# Reading mutations in a minibinder for a cyclic nucleotide-binding domain

The target is a cyclic nucleotide-binding domain-containing protein from Chloroflexota. The site combines a long helical surface with neighbouring strands and loops, and the starting design is a 71-residue minibinder with two helices.

Target sequence: MVSPELLRRYPFFSGLDEERLVFLAKAAQEDSVAAGEYFFRDGDTLNNLYILMDGEVAITATLPTKGREIVLSSINPGEVFAWSALVPPYQATSAAKAVSPCRVVALDCAPLRTRFAEDHTFGYVIMAQLAQVMRDRIRAMRMETIACLAD

Starting binder: MEELYENIENEVYEFDDQLKRLSIQRYEIRDAEDPEERKALIKAYKRDFRELDDIAEELIRFADEEKEEEE

Backbone model:
């Protein structure tokens, strides 16, 4: 459990009334992960969605043809990752690695999935916030594309 | 309503998968030595990027519609 005020610091939780924010706070924990350790690997069942409080996380994949691990994206403080914990089949399509010592909010998605089945409006509000995260990710990817193609 | 929610869930999953594919494609573009191969890879990347953009726009529309109906 974390304080609801901790969650209010992050845009992902905007637009929630007090009751729903308290529900999320009860399902959340603060956690620390050492540099070099993985939050999860490709194919793992995902139980948590994470918000990065401090540190840096790399989302990685293994190239099919070379077996080499490559960085797909970097997660900075304030950003959300592992949102596939919220949607079937609740499995990681990539890995997440702590590049530095990290502090996170780990949101247990099991009670969320149950609650969203009973309250689809709550689920839609969360999916709306996730859609904004995705829009931000597309903007960042456009910048990466420009850099890639300019070389 | 339940069908709409399931569609949103599928779009979120597809978005995540497309992010991975596009990132791998960028590495392939950088590694390509043959100019014709590089050109074909860039063309495929631009097409797939447009599909990602469409997914995100659809998710935002679904979320906006549901929020307007909440009372």
């Amino acid at each position: 459990m974390v304080s609801p005020e901790l969650l209010r610091r992050y845009p992902f939780f905007s637009g929630l009334d007090e009751e729903r924010l308290v529900f999320l706070a009860k399902a959340a924990q603060e956690d620390s992960v050492a540099a070099g350790e993985y939050f999860f690997r490709d194919g793992d069942t995902l139980n948590n969605l994470y918000i990065l409080m401090d540190g840096e996380v790399a989302i990685t994949a293994t190239l099919p043809t070379k077996g080499r691990e490559i960085v797909l994206s970097s997660i900075n403080p304030g950003e959300v990752f592992a949102w596939s914990a919220l949607v079937p089949p609740y499995q990681a399509t990539s890995a997440a690695k702590a590049v530095s010592p990290c502090r996170v909010v780990a949101l247990d998605c099991a009670p969320l999935r149950t609650r969203f089945a009973e309250d689809h409006t709550f689920g839609y509000v969360i999916m709306a916030q996730l859609a904004q995260v995705m829009r931000d990710r597309i903007r960042a990817m456009r910048m990466e594309t420009i850099a890639c193609l300019a070389d | 309503m339940e069908e709409l929610y399931e569609n949103i869930e599928n779009e979120v999953y597809e978005f995540d998968d497309q992010l991975k594919r596009l990132s791998i494609q960028r590495y392939e573009i950088r590694d390509a030595e043959d100019p014709e191969e590089r050109k074909a890879l860039i063309k495929a990347y631009k097409r797939d990027f447009r599909e990602l953009d469409d997914i995100a726009e659809e998710l935002i529309r679904f979320a906006d519609e549901e929020k307007e109906e909440e009372e």

All structures and binding changes here are computed predictions, not experimental observations. Mutations are always in the binder, and each mutant is compared with the baseline, the best design so far.

## 1. K20T

Problem: What does K20T do in the middle of helix 1?

Solution: The mutant is predicted to bind better and becomes the baseline. Lys20 forms a salt bridge with target Asp42, lies against Leu72 and hydrogen-bonds to the Thr93 backbone. Threonine gives up the bridge, keeps Leu72, and both touches and hydrogen-bonds to Thr93. A compact polar group seems to suit this spot.

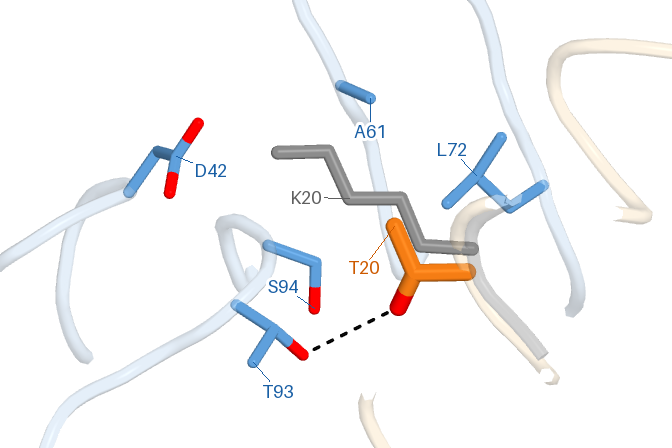
K20T near target Asp42, Leu72 and Thr93, with the old side chain gray, the new one orange and target residues blue. The close-ups each come from a single predicted structure, whose polar contacts are dashed; a bond that most other predictions lack is treated as absent in the text.

## 2. D31N + L52I + E70D

Problem: How does D31N + L52I + E70D, spanning both helices, fare?

Solution: Predicted binding is essentially unchanged, so the baseline stays. Neutral Asn31 loses the salt bridge to target Arg68, residue 52 trades target Ile138 for Met141, and residue 70 loses an already faint contact.

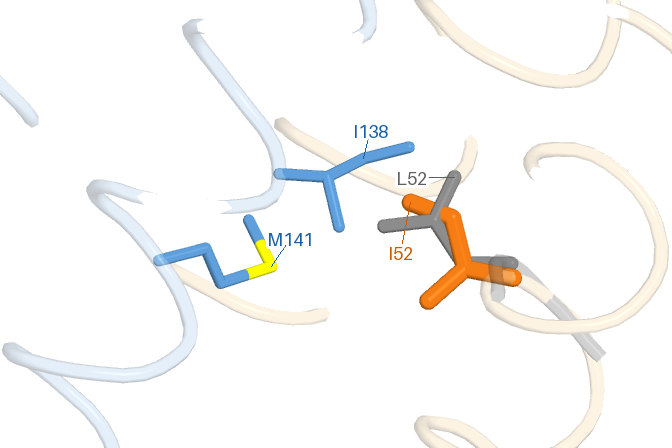
L52I beside target Ile138 and Met141.

## 3. A63V

Problem: What follows from A63V, late in helix 2?

Solution: It is predicted to be tolerated, with no gain worth keeping. Valine rests on target Ala128 just as alanine does, while gains and losses elsewhere may cancel.

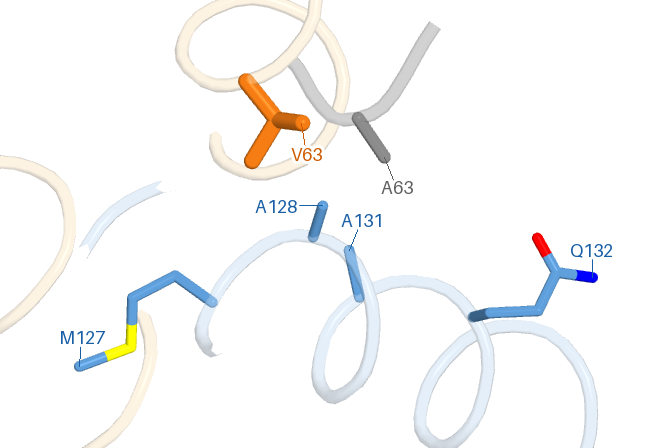
A63V near target Met127, Ala128 and Ala131.

## 4. F15Y

Problem: How does helix 1 respond to the hydroxyl added by F15Y?

Solution: The mutant ranks worse in the prediction and is dropped. Phe15 contacts target Met134 and Arg137; tyrosine contacts Met134 and Ile138 and hydrogen-bonds to the Met134 backbone. That bond may not repay the cost of burying a hydroxyl among greasy side chains.

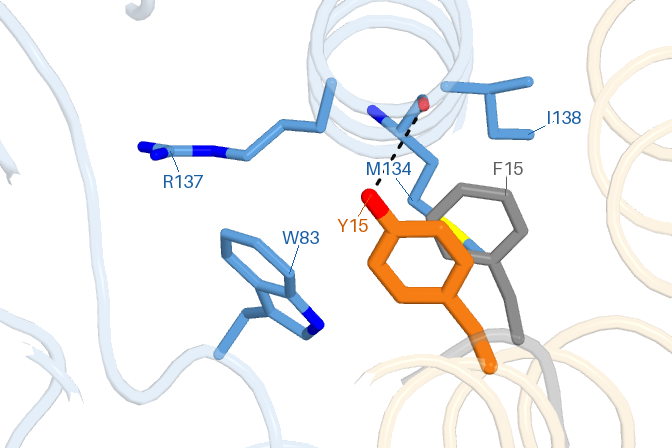
F15Y among target Trp83, Met134, Arg137 and Ile138.

## 5. D16I + I42F + A63I

Problem: What happens with the hydrophobic set D16I + I42F + A63I?

Solution: It comes out level in the prediction, leaving the baseline in place. Ile16 replaces aspartate's hydrogen bonds to target Trp83, Ser84 and Thr93 with nonpolar contact against Trp83 and Ser84. Binder residue 42 stays on target Leu149, and residue 63 adds target Met127.

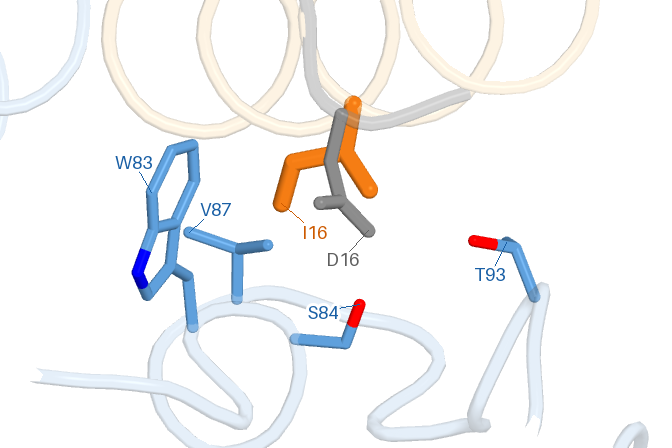
D16I near target Trp83, Ser84 and Thr93.

## 6. Y13R + D31T + Y45R

Problem: What is the effect of Y13R + D31T + Y45R, across both helices?

Solution: Predicted binding is much weaker, and the mutant is discarded. In the baseline, Tyr13 rests on target Pro89, Asp31 pairs with target Arg68, and Tyr45 touches and hydrogen-bonds to target Thr145. The mutant cannot be placed reliably, so its contacts are unknown. Adding positive charge near an arginine-rich surface may contribute.

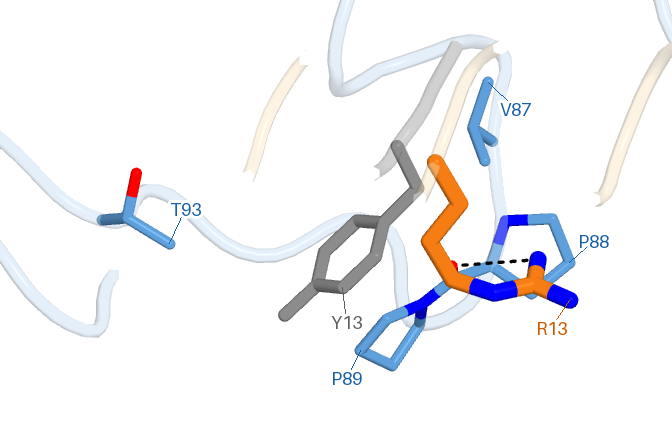
Y13R with target Val87, Pro88, Pro89 and Thr93.

## 7. D17N

Problem: What comes of removing a helix 1 charge with D17N?

Solution: The change is predicted to be tolerated, and the baseline stands. Either side chain only grazes target Thr93, so the charge probably matters little.

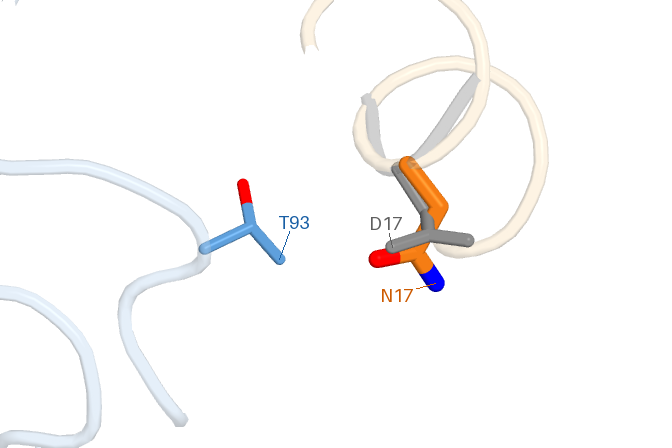
D17N beside target Thr93.

## 8. L4F

Problem: How does L4F fare at the start of helix 1?

Solution: It comes out behind in the prediction and is set aside. Leucine and phenylalanine both lean on target Tyr124. The ring finds no new partner, and the contacts do not clearly explain the decline.

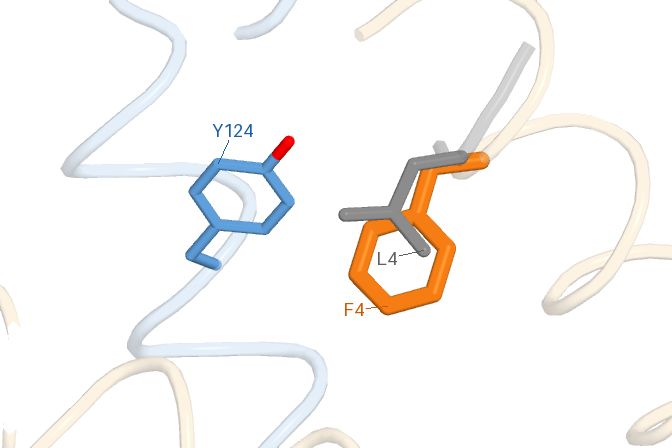
L4F beside target Tyr124.

## 9. L22F

Problem: What does L22F do midway along helix 1?

Solution: Predicted binding is weaker, so leucine stays. Leu22 touches target Met141, whereas phenylalanine meets Ile138. Binder Arg26 also loses its packing against target Glu144 and Cys148, suggesting that the ring disturbs the local fit.

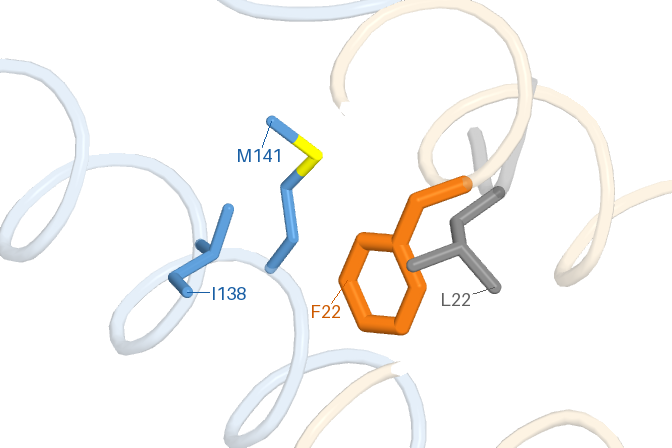
L22F near target Ile138 and Met141.

## 10. D16F

Problem: What follows when D16F puts a ring on helix 1?

Solution: The mutation is predicted to be advantageous and joins the baseline. Aspartate's hydrogen bonds to target Trp83, Ser84 and Thr93 give way to a ring lying against Trp83 and Leu130. Covering this hydrophobic surface apparently outweighs the lost bonds. The isoleucine in mutant 5 does not reach Leu130.

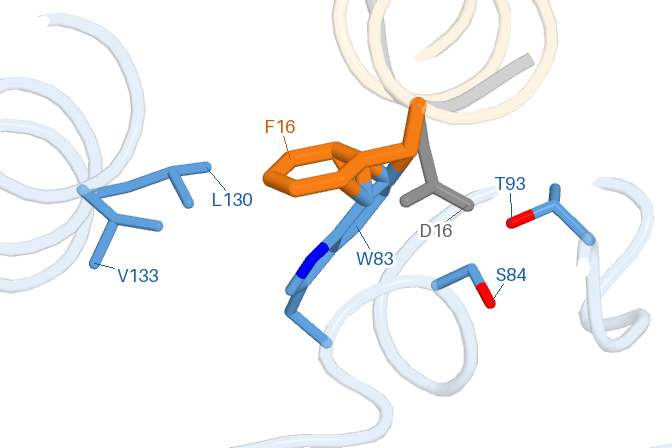
D16F among target Trp83, Ser84, Thr93 and Leu130.

## 11. I42F

Problem: How does I42F, early in helix 2, behave alone?

Solution: It is predicted to be severely damaging and is rejected. Both side chains touch target Leu149, but distant contacts change: Ala56 leaves target Ile138, and Asp64 loses its salt bridge to target Arg135. Helix 2 may sit differently. Mutant 5 carries I42F without a net penalty, so the surrounding sequence seems to matter.

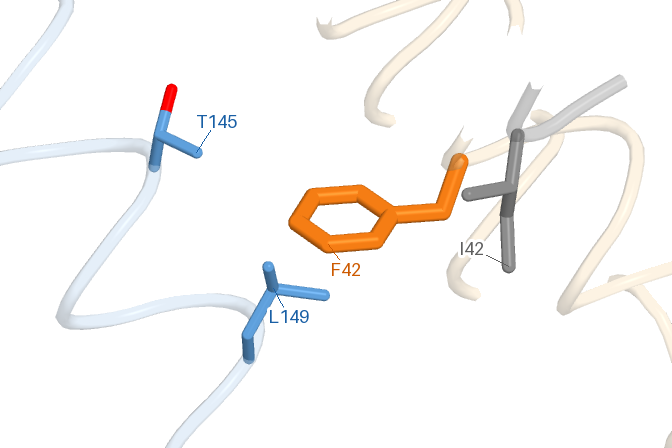
I42F near target Thr145 and Leu149.

## 12. E28L

Problem: What does E28L do late in helix 1?

Solution: The mutant is predicted to bind worse and is not kept. Glutamate just brushes target Pro64, and leucine finds no lasting partner, perhaps leaving a greasy group exposed. Binder Asp31 loses its bridge to target Arg68, but that also happens in neutral mutants 2 and 3.

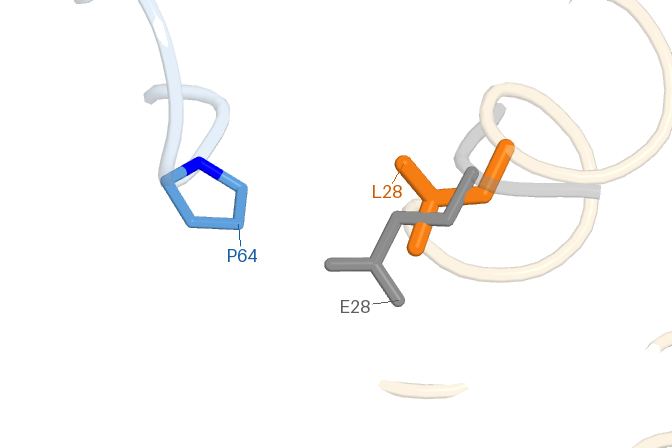
E28L near target Pro64.

## 13. L4P + D53L + E66N

Problem: How does L4P + D53L + E66N, spread along the binder, compare?

Solution: It comes out ahead in the prediction, and all three mutations carry forward. Residue 53 exchanges a salt bridge with target Arg142 for packing against Ile138 and Arg142, plausibly extending the hydrophobic interface. Residue 4 has no stable contact before or after, and residue 66 stays on target Tyr124. Their separate contributions are unknown.

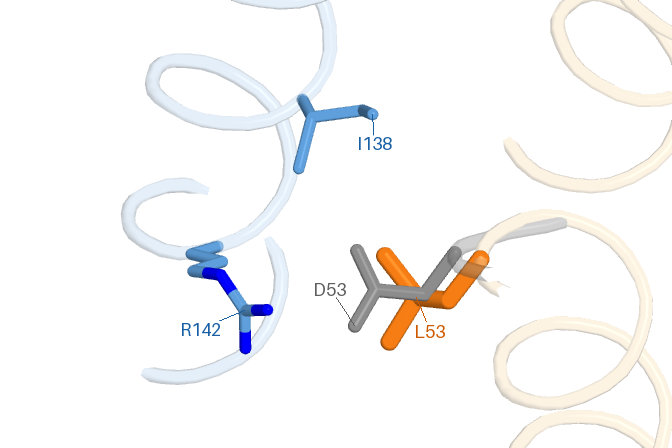
D53L beside target Ile138 and Arg142.

## 14. Y5N + F49N + E70V

Problem: What results from Y5N + F49N + E70V, again on both helices?

Solution: Predicted binding is stronger, making this the baseline. Asn5 lets go of target His120, and Asn49 retains only a trace of phenylalanine's contact with target Met141, Arg142 and Thr145. Residue 70 keeps target Thr121 and Tyr124 and, as valine, adds Val125. That nonpolar fit may help, but no mutant isolates it.

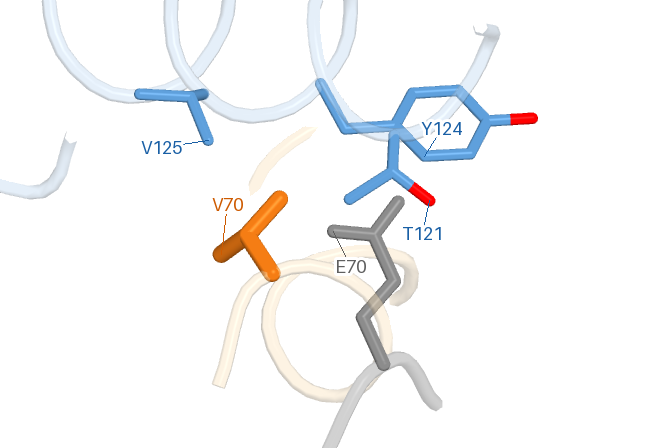
E70V near target Thr121, Tyr124 and Val125, with the old binder laid onto the new pose.

## 15. N5L + R30K + A56V

Problem: Where does N5L + R30K + A56V, touching both helices, rank?

Solution: It ranks far worse in the prediction, so the baseline holds. Residue 5 still has no stable partner, and Lys30 only skims target Cys148, where arginine packs. Val56 keeps alanine's contact with target Ile138, but Leu53 and Leu59 lose target Met141 and Met127 respectively. The branched valine may crowd helix 2.

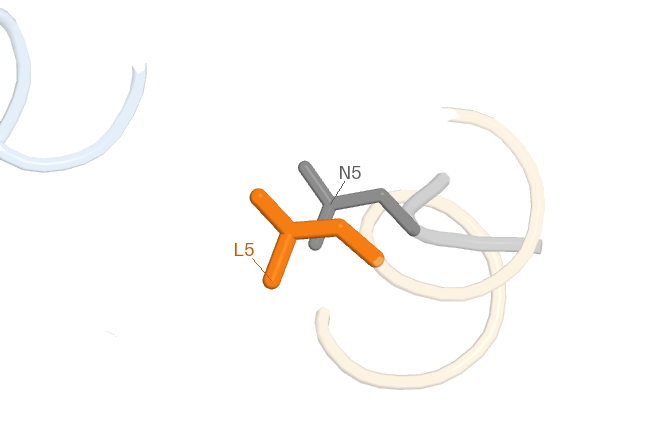
N5L, with no target residue close enough to be drawn.

## 16. N5L + F16I + D31E

Problem: What happens when N5L + F16I + D31E alters only helix 1?

Solution: The mutant is predicted to bind worse and is dropped. Leu5 now reaches target Phe116, His120, Gly123 and Tyr124. Ile16 keeps target Trp83 but swaps Thr93 and Leu130 for Ser84 and Met134, while Glu31 loses the bridge to target Arg68. The result fits a preference for phenylalanine at 16 without proving it.

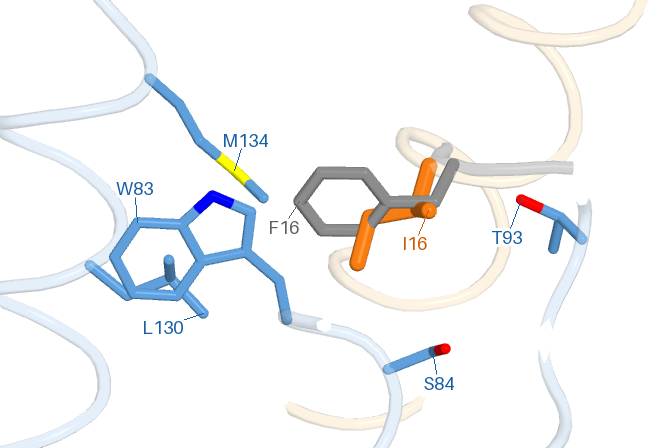
F16I among target Trp83, Ser84, Thr93, Leu130 and Met134.

## 17. N5L + A56V + A63I

Problem: How does the nonpolar trio N5L + A56V + A63I fare?

Solution: It falls far behind in the prediction and is discarded. Leu5 gains target Gly123 and Tyr124, Val56 adds target Ala131, Met134 and Arg135, and Ile63 adds target Tyr124 and Ala128. Yet the binder shifts, and Thr20 loses its hydrogen bond to target Thr93. Both mutants containing A56V drop steeply, though both also carry N5L.

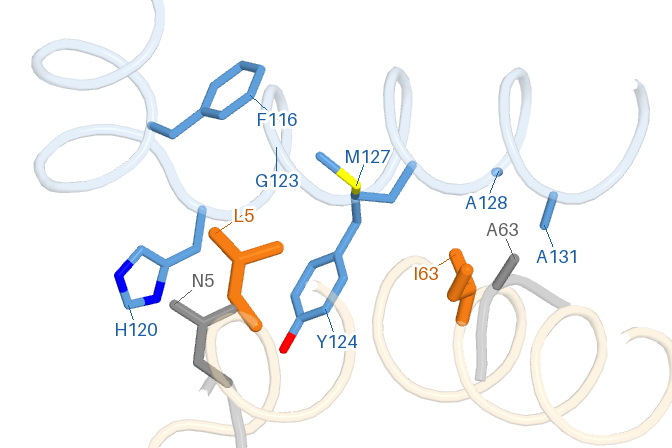
A63I and N5L near target Phe116, His120, Tyr124, Met127 and Ala128.

## 18. V12I + R26Y + Y27L

Problem: What does V12I + R26Y + Y27L do along helix 1?

Solution: The set is predicted to be highly damaging, and the baseline stays. Ile12 adds target Met127 to Val87 and Leu130, and Leu27 keeps tyrosine's partner, target Ile70. Tyr26 keeps target Cys148 but trades Glu144 for Thr145. Removing arginine beside that glutamate may hurt, though blame cannot be divided.

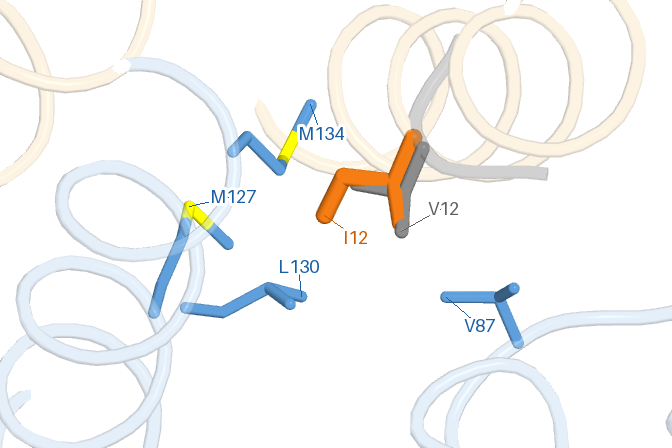
V12I among target Val87, Met127, Leu130 and Met134.

## The final design

Mutant 14 is the best overall, carrying L4P + Y5N + D16F + K20T + F49N + D53L + E66N + E70V. It is predicted to bind far better than the starting design, with a confidently modelled interface.

Final binder: MEEPNENIENEVYEFFDQLTRLSIQRYEIRDAEDPEERKALIKAYKRDNRELLDIAEELIRFADENKEEVE

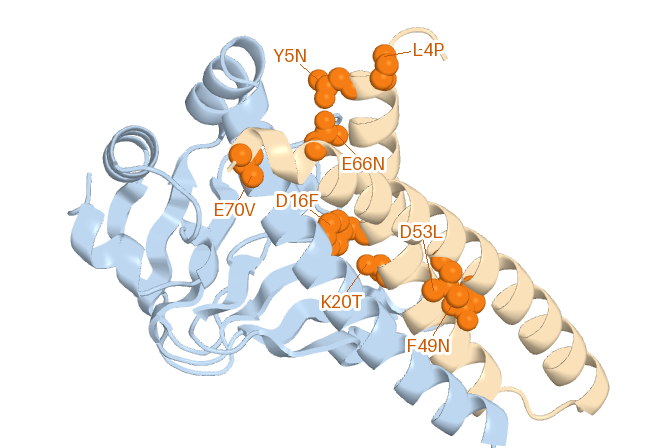
The final complex, with the target pale blue, the binder pale orange and side chains that differ from the start as orange spheres.

## What this target wants

The predictions favor a hydrophobic centre on helix 1: phenylalanine at 16 against target Trp83 and Leu130, and phenylalanine over tyrosine at 15 against target Met134 and Ile138. At 20 they favor a small threonine bonding to target Thr93. These preferences rest on single mutations.

Evidence from combined mutations supports leucine at 53 over target Ile138 and Met141, valine at 70 near target Tyr124 and Val125, and a small alanine at 56. It also argues for keeping Tyr13, Tyr27 and Tyr45 on target Pro89, Ile70 and Thr145 respectively, and Arg26 beside target Glu144.

The predictions disfavor phenylalanine at 4, 22 and 42, and leucine at the peripheral position 28. Extra bulk or an extra hydrogen bond is no guarantee of stronger predicted binding; the favored side chains appear to fit their patch without unsettling the rest of the interface.